# Editing a minibinder against a Strongyloidea beta-propeller

Target sequence: MDGNYLNSFGGHGQSNGKFNNPWGVAVDELGTIYVADKDNHRVQMFDKNGLFVGKFGSNGHGPGQLHNPLFIAVNNANHQVYVSDSSNHRICVYDVQGAFLFSFGTEGFHGGQFKFPRGVAVDPQGNILVADSGNNRIQVSTFSDVVTAYQVLR

Starting binder sequence: MRWFTISKSSLKVMKLSKKALYQILKGLPPWRAKLKDLTEEEKEEAIEEFVEFLSKNGIYVKIE

The target was a six-bladed beta-propeller from Strongyloidea, possibly one domain of a larger protein, and the binder had 64 residues. The site lay mostly on target strands, including Phe71 and much of the stretch from Arg118 to Val140. The binder met it mainly through its N-terminal loop, first strand, first helix and the loop after that helix.

All structures and binding outcomes here were predicted by computer, not measured. Each step edited the best design so far, called the parent sequence.

## The binder's first helix and strand

Step 1 combined R2W and Q23N. Binder Arg2 had no lasting target contact, while Gln23, in the first helix, rested against target Phe71. Introduced into this binder, the pair was a predicted improvement, and both edits were kept. Trp2 made no lasting contact either, and Asn23 stayed on Phe71. Binder Lys26 now also reached Phe71, and Ser7 met target Gln139. The shorter amide may have let the helix settle closer, though neither edit was tested alone.

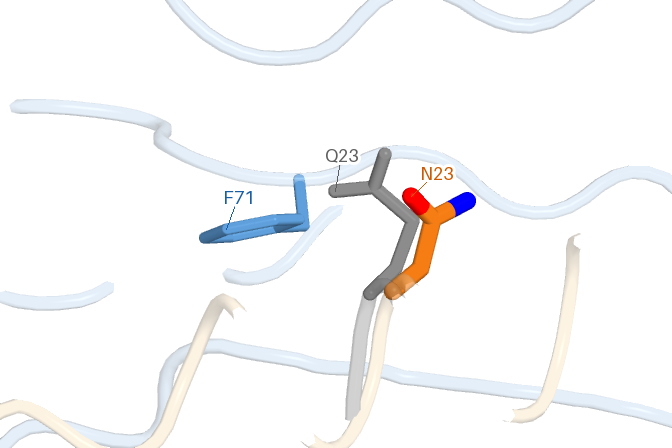
Q23N beside target Phe71, with the old side chain in gray, the new one in orange and target residues in blue. The close-ups each come from a single predicted structure, whose polar contacts are dashed; the description keeps to bonds found in a majority of the models.

Step 2 paired F4S with M14T. Binder Phe4, in the N-terminal loop, lay against target Asn136, and Met14, in the first strand, against target Asn127 and Leu129. Relative to the parent sequence, the edits made the predicted interaction far weaker. No reliable bound arrangement emerged. Both replaced large nonpolar side chains with small polar ones, so either could have removed needed packing.

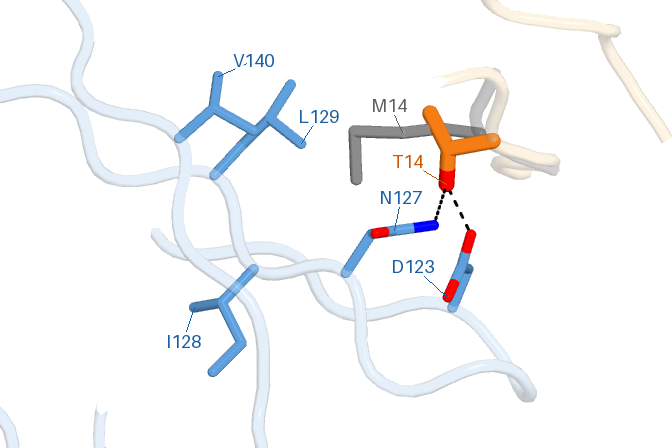
M14T with target Asp123, Asn127, Ile128, Leu129 and Val140.

Step 3 tried M14K and G27K. Binder Met14 touched target Asn127 and Leu129, while Gly27, in the first helix, hydrogen-bonded through its backbone to target Ser133. With these edits, predicted binding came out far weaker than for the parent sequence, and the binder could not be placed with confidence. Lys14 would have put a charge near a leucine, and Lys27 may have lacked room.

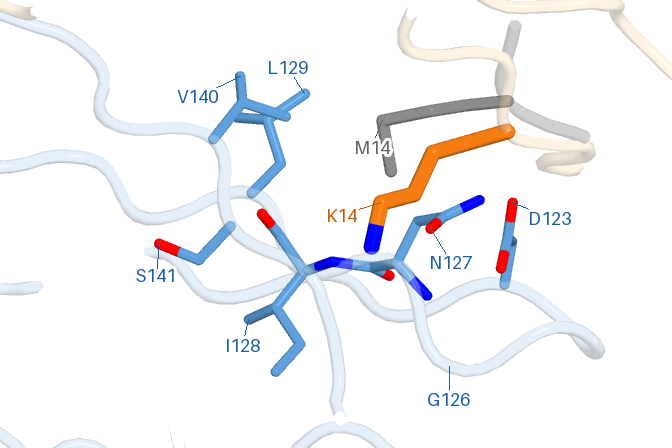
M14K laid onto the parent's pose, near target Asp123, Asn127 and Leu129.

## The binder's loops and first strand

Step 4 made F4L and L28F. Binder Phe4 touched target Asn136, and Leu28, just past the first helix, touched target Ala131. The pair was a predicted improvement for binding and was carried forward. Leu4 shifted to target Arg137 and Ile138, and binder Thr5 lost a backbone hydrogen bond to Asn136. Phe28 spread across target Ala131, Ser133, Asn136, Arg137 and Ile138. Its broad ring plausibly filled space that leucine left open, although this step alone could not separate the edits.

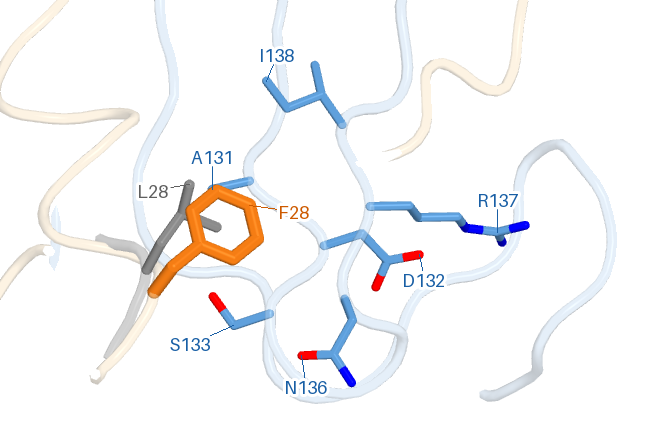
L28F among target Ala131, Ser133, Asn136, Arg137 and Ile138.

Step 5 combined T5V and M14H. Binder Thr5 paired its backbone with that of target Ile138, and Met14 lay on target Asp123, Asn127 and Leu129. Relative to the parent sequence, the modelled interaction became far weaker, with no dependable placement. Valine could still supply the backbone bond, so the rigid, polar histidine was the likelier culprit. Every variant lacking Met14 had fared badly, though always with a second edit.

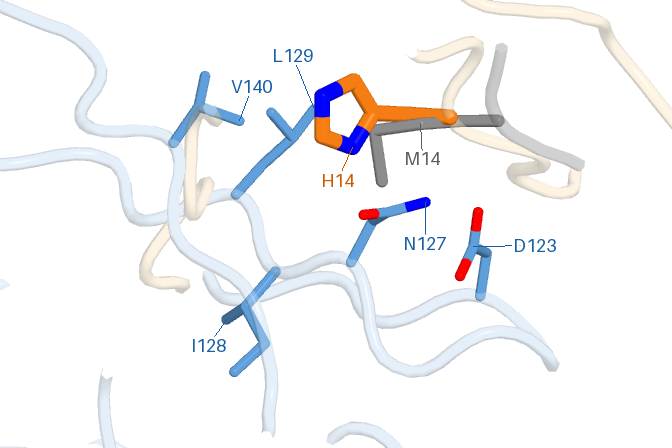
M14H laid onto the parent's pose, near target Asp123, Asn127 and Leu129.

## Contacts with the target's strands

Step 6 was K19V alone. Binder Lys19, in the first helix, hydrogen-bonded to the backbone of target Val25. With K19V, predicted binding came out about equal, and the parent sequence stayed. Val19 made no persistent target contact. The lost bond apparently contributed little, perhaps because water could satisfy the same groups.

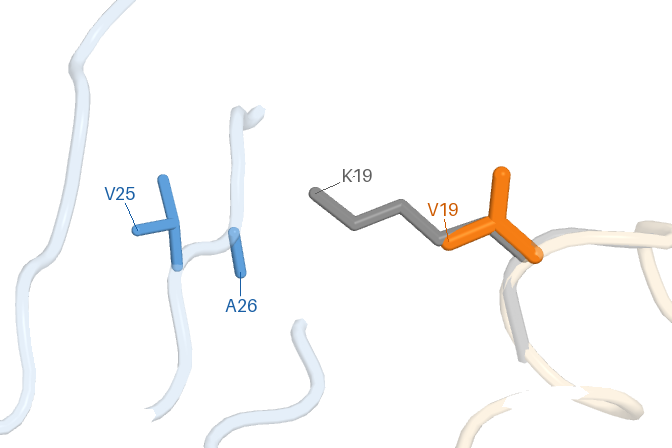
K19V near target Val25 and Ala26.

Step 7 was K12H. Binder Lys12, in the first strand, leaned on target Val140. Introduced into this binder, the edit was a predicted setback. His12 left Val140 and only grazed target Asn127. Lysine's long hydrocarbon stem probably covered the valine in a way the shorter histidine could not.

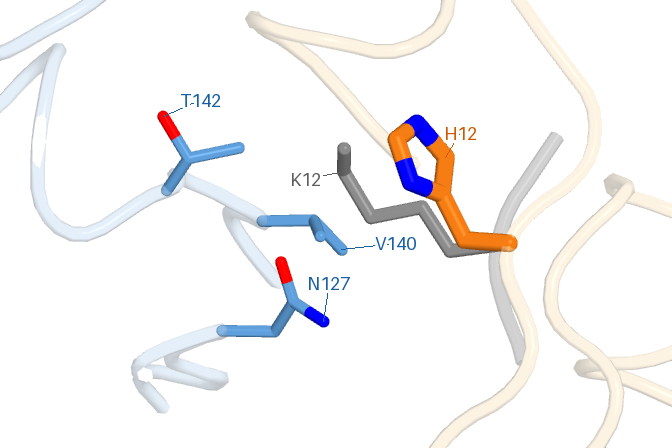
K12H with target Asn127, Val140 and Thr142.

Step 8 paired L4V with G27R. Binder Leu4 touched target Arg137 and Ile138, and Gly27 made its backbone bond to target Ser133. Relative to the parent sequence, the pair made the computed interaction far weaker, and no convincing complex formed. Arg27 may have crowded the surface and brought a like charge near target Arg118, while Val4 offered less packing.

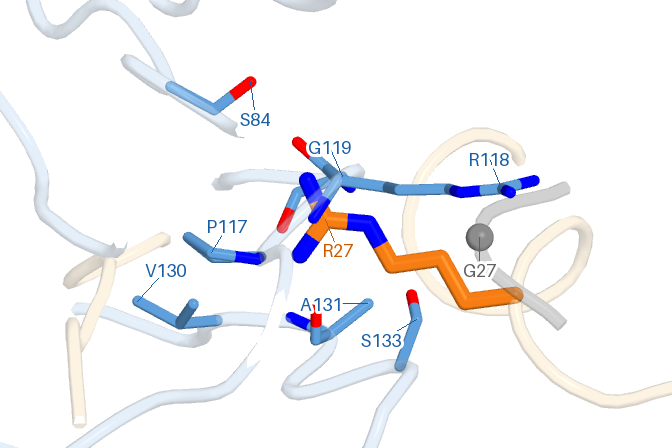
G27R laid onto the parent's pose, near target Arg118, Gly119, Ala131 and Ser133.

Step 9 made T5E and S7H. Binder Thr5 and Ser7 both formed backbone bonds with target Ile138, and Ser7 also touched target Gln139. With both edits, predicted binding came out about equal, so neither was kept. Glu5 retained its bond and lay against target Arg137. His7 instead paired with the backbone of target Val140 and touched target Gly111. Main-chain pairing survived, which may explain the tolerance, and placing an acid beside the arginine brought no net gain.

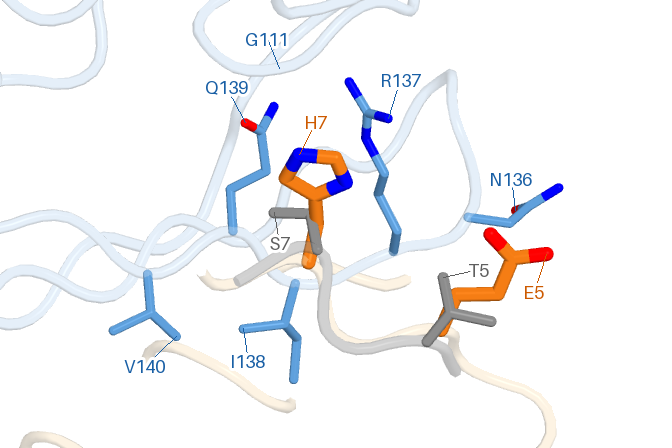
T5E and S7H with target Gly111 and Asn136 through Val140.

Step 10 combined K12L and G27M. Binder Lys12 rested on target Val140, and Gly27 bonded to target Ser133. The pair was a large predicted setback, leaving the binder without a trustworthy position. Uncharged methionine had now fared like lysine and arginine at position 27, suggesting that bulk was the shared problem, although Leu12 could have contributed.

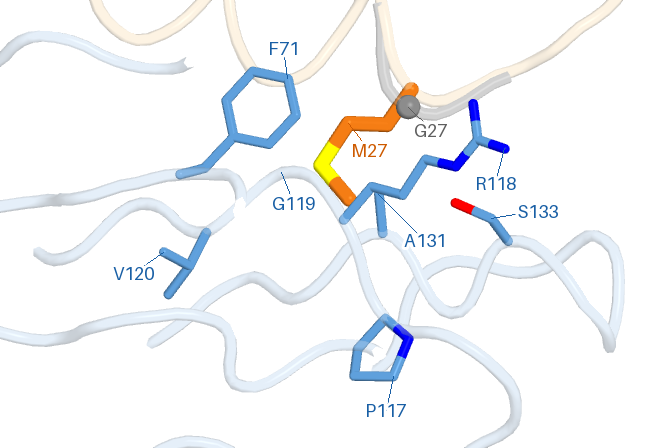
G27M laid onto the parent's pose, near target Phe71, Arg118, Ala131 and Ser133.

Step 11 tried K12Y and K19H. Binder Lys12 touched target Val140, and Lys19 bonded to the backbone of target Val25. Relative to the parent sequence, the predicted interaction was neither stronger nor weaker, and the edits were dropped. Tyr12 covered Val140 and target Asn127, His19 preserved the Val25 bond, and binder Trp3 gained a backbone bond to target Asn136. Tyrosine apparently had the reach that histidine lacked at position 12.

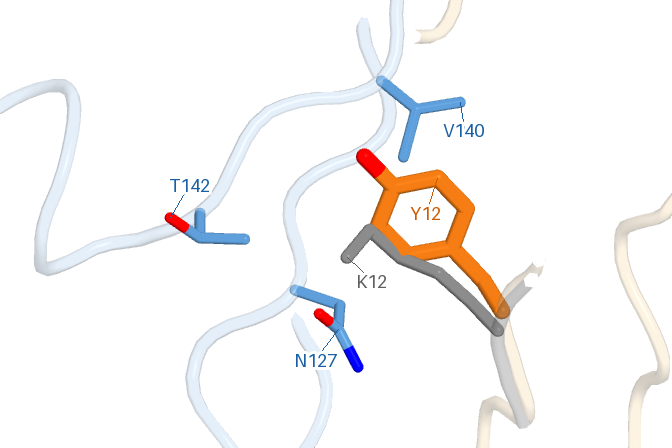
K12Y with target Asn127, Val140 and Thr142.

## The binder around target Asn136 to Val140

Step 12 was L4F, restoring the starting residue. Binder Leu4 lay on target Arg137 and Ile138. With L4F, predicted binding came out stronger, and this became the parent sequence. Phe4 bridged target Asn136 and Ile138, binder Thr5 regained its backbone bond to Asn136, and Ser7 added a bond to the Ile138 backbone. The ring seemed to seat the loop better. This also pointed to L28F as the source of the gain in step 4.

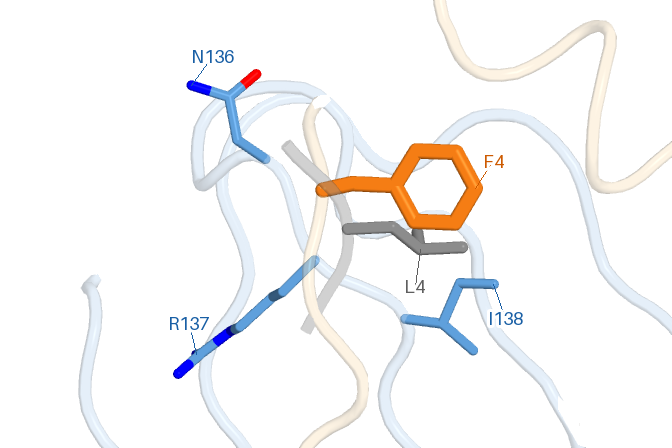
L4F against target Asn136, Arg137 and Ile138.

Step 13 paired T5Y with S7N. Binder Thr5 made backbone bonds with target Asn136 and Ile138. Ser7 bonded to the backbones of target Ile138 and Val140 and touched Gln139. Introduced together, the edits were a predicted setback. Tyr5 kept its bonds and touched target Arg137, while Asn7 made only main-chain bonds. Binder Trp3 gained contact with Asn136 and Lys8 with Val140, but Ile6 left Ile138. The larger side chains may have shifted the loop, though the cause remained uncertain.

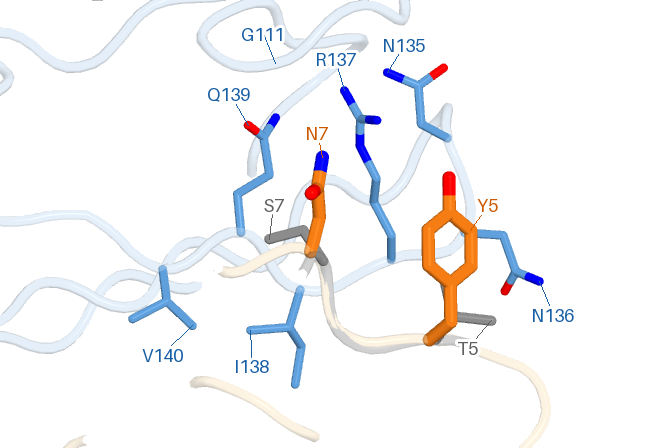
T5Y and S7N along target Asn135 through Val140.

Step 14 made F28L and I59M. Binder Phe28 covered target Ala131, Ser133 and Asn136 through Ile138, while Ile59, in the second strand, touched target Val140. Relative to the parent sequence, the predicted interaction became far weaker. Leu28 reached only Ala131, whereas Met59 stayed on Val140. Binder Ile6 and Lys12 lost their packing, although Leu11 and Met14 found new contacts. Losing the ring was the likeliest cause, in agreement with steps 4 and 12.

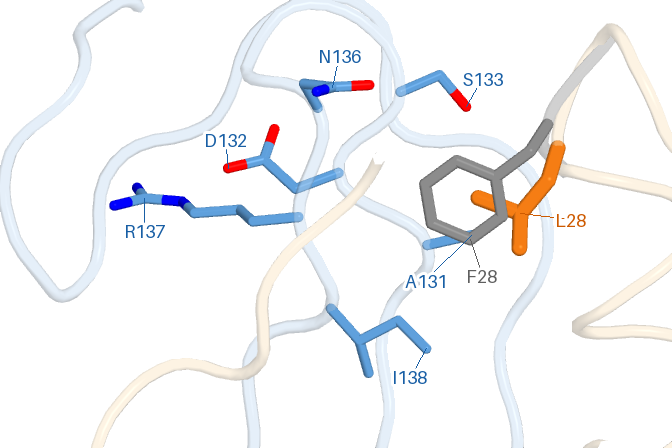
F28L among target Ala131, Ser133, Asn136, Arg137 and Ile138.

Step 15 combined W3Y and T5S. Binder Trp3 only brushed target Asn136, and Thr5 paired with the backbones of target Asn136 and Ile138. With these edits, predicted binding came out stronger, and both were kept. Tyr3 and Ser5 made the same contacts as their predecessors, so the contacts did not explain the gain.

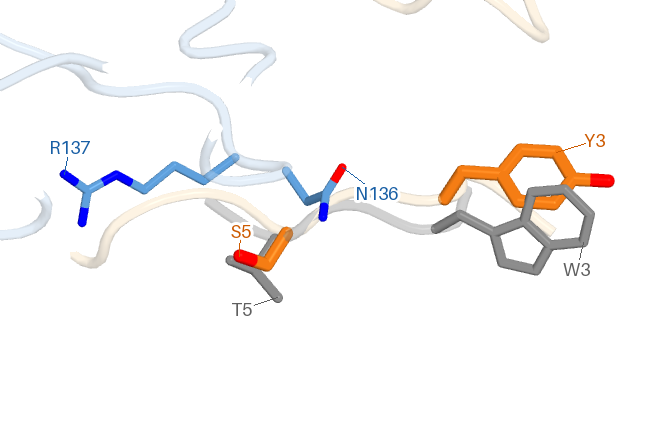
W3Y and T5S beside target Asn136 and Arg137.

Step 16 tried F4V and N23R. Binder Phe4 rested on target Asn136 and Ile138, and Asn23 on target Phe71. The pair was a large predicted setback. Val4 only skimmed target Ile138 and Val140, and Arg23 made glancing contacts around Phe71. Binder Trp2 and Tyr3 picked up contacts at Asn136, but Ser5 and Ser7 lost backbone bonds to Asn136 and Ile138, respectively. A small residue at position 4 may have unseated the loop, and arginine may have been too long for position 23.

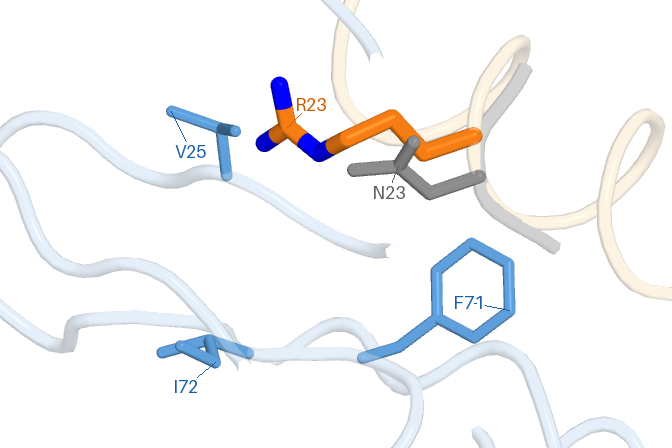
N23R near target Val25, Phe71 and Ile72.

## The whole interface

The best design came from step 15 and carried R2W, W3Y, T5S, Q23N and L28F. Its interface was modelled with confidence, and its predicted binding was far better than at the start.

Final binder sequence: MWYFSISKSSLKVMKLSKKALYNILKGFPPWRAKLKDLTEEEKEEAIEEFVEFLSKNGIYVKIE

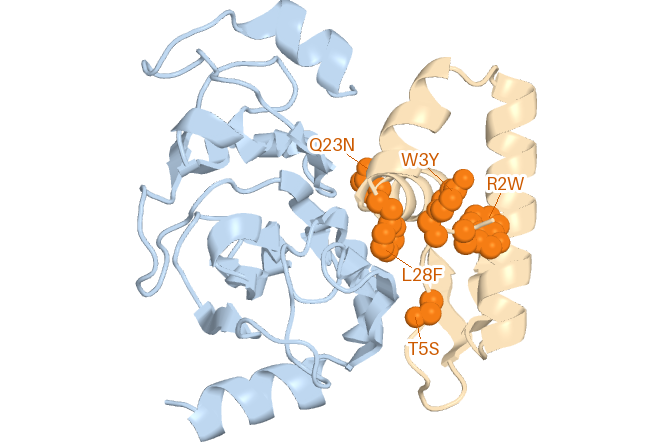
The final complex, with the target in pale blue, the binder in pale orange and side chains that differ from the start as orange spheres.

The predictions favored nonpolar cover around target Ile138, with phenylalanine preferred over leucine at binder positions 4 and 28. Binder Ile6, Ile24 and Phe50 also packed there but were never varied. Binder positions 5 and 7 supplied backbone pairing with the target strand. The best design had serine at both, and larger residues brought no gain.

The predictions also favored methionine at binder position 14 over target Leu129, glycine at 27 beside target Ser133, and a compact amide at 23 against target Phe71, although all that evidence came from paired edits. Binder position 12 appeared to need enough reach to cover target Val140, as lysine and tyrosine had, while position 19 was permissive. The changes to avoid, by these predictions, were bulk at 27, polar or charged residues at 14, histidine at 12, arginine at 23 and smaller side chains at 4 or 28.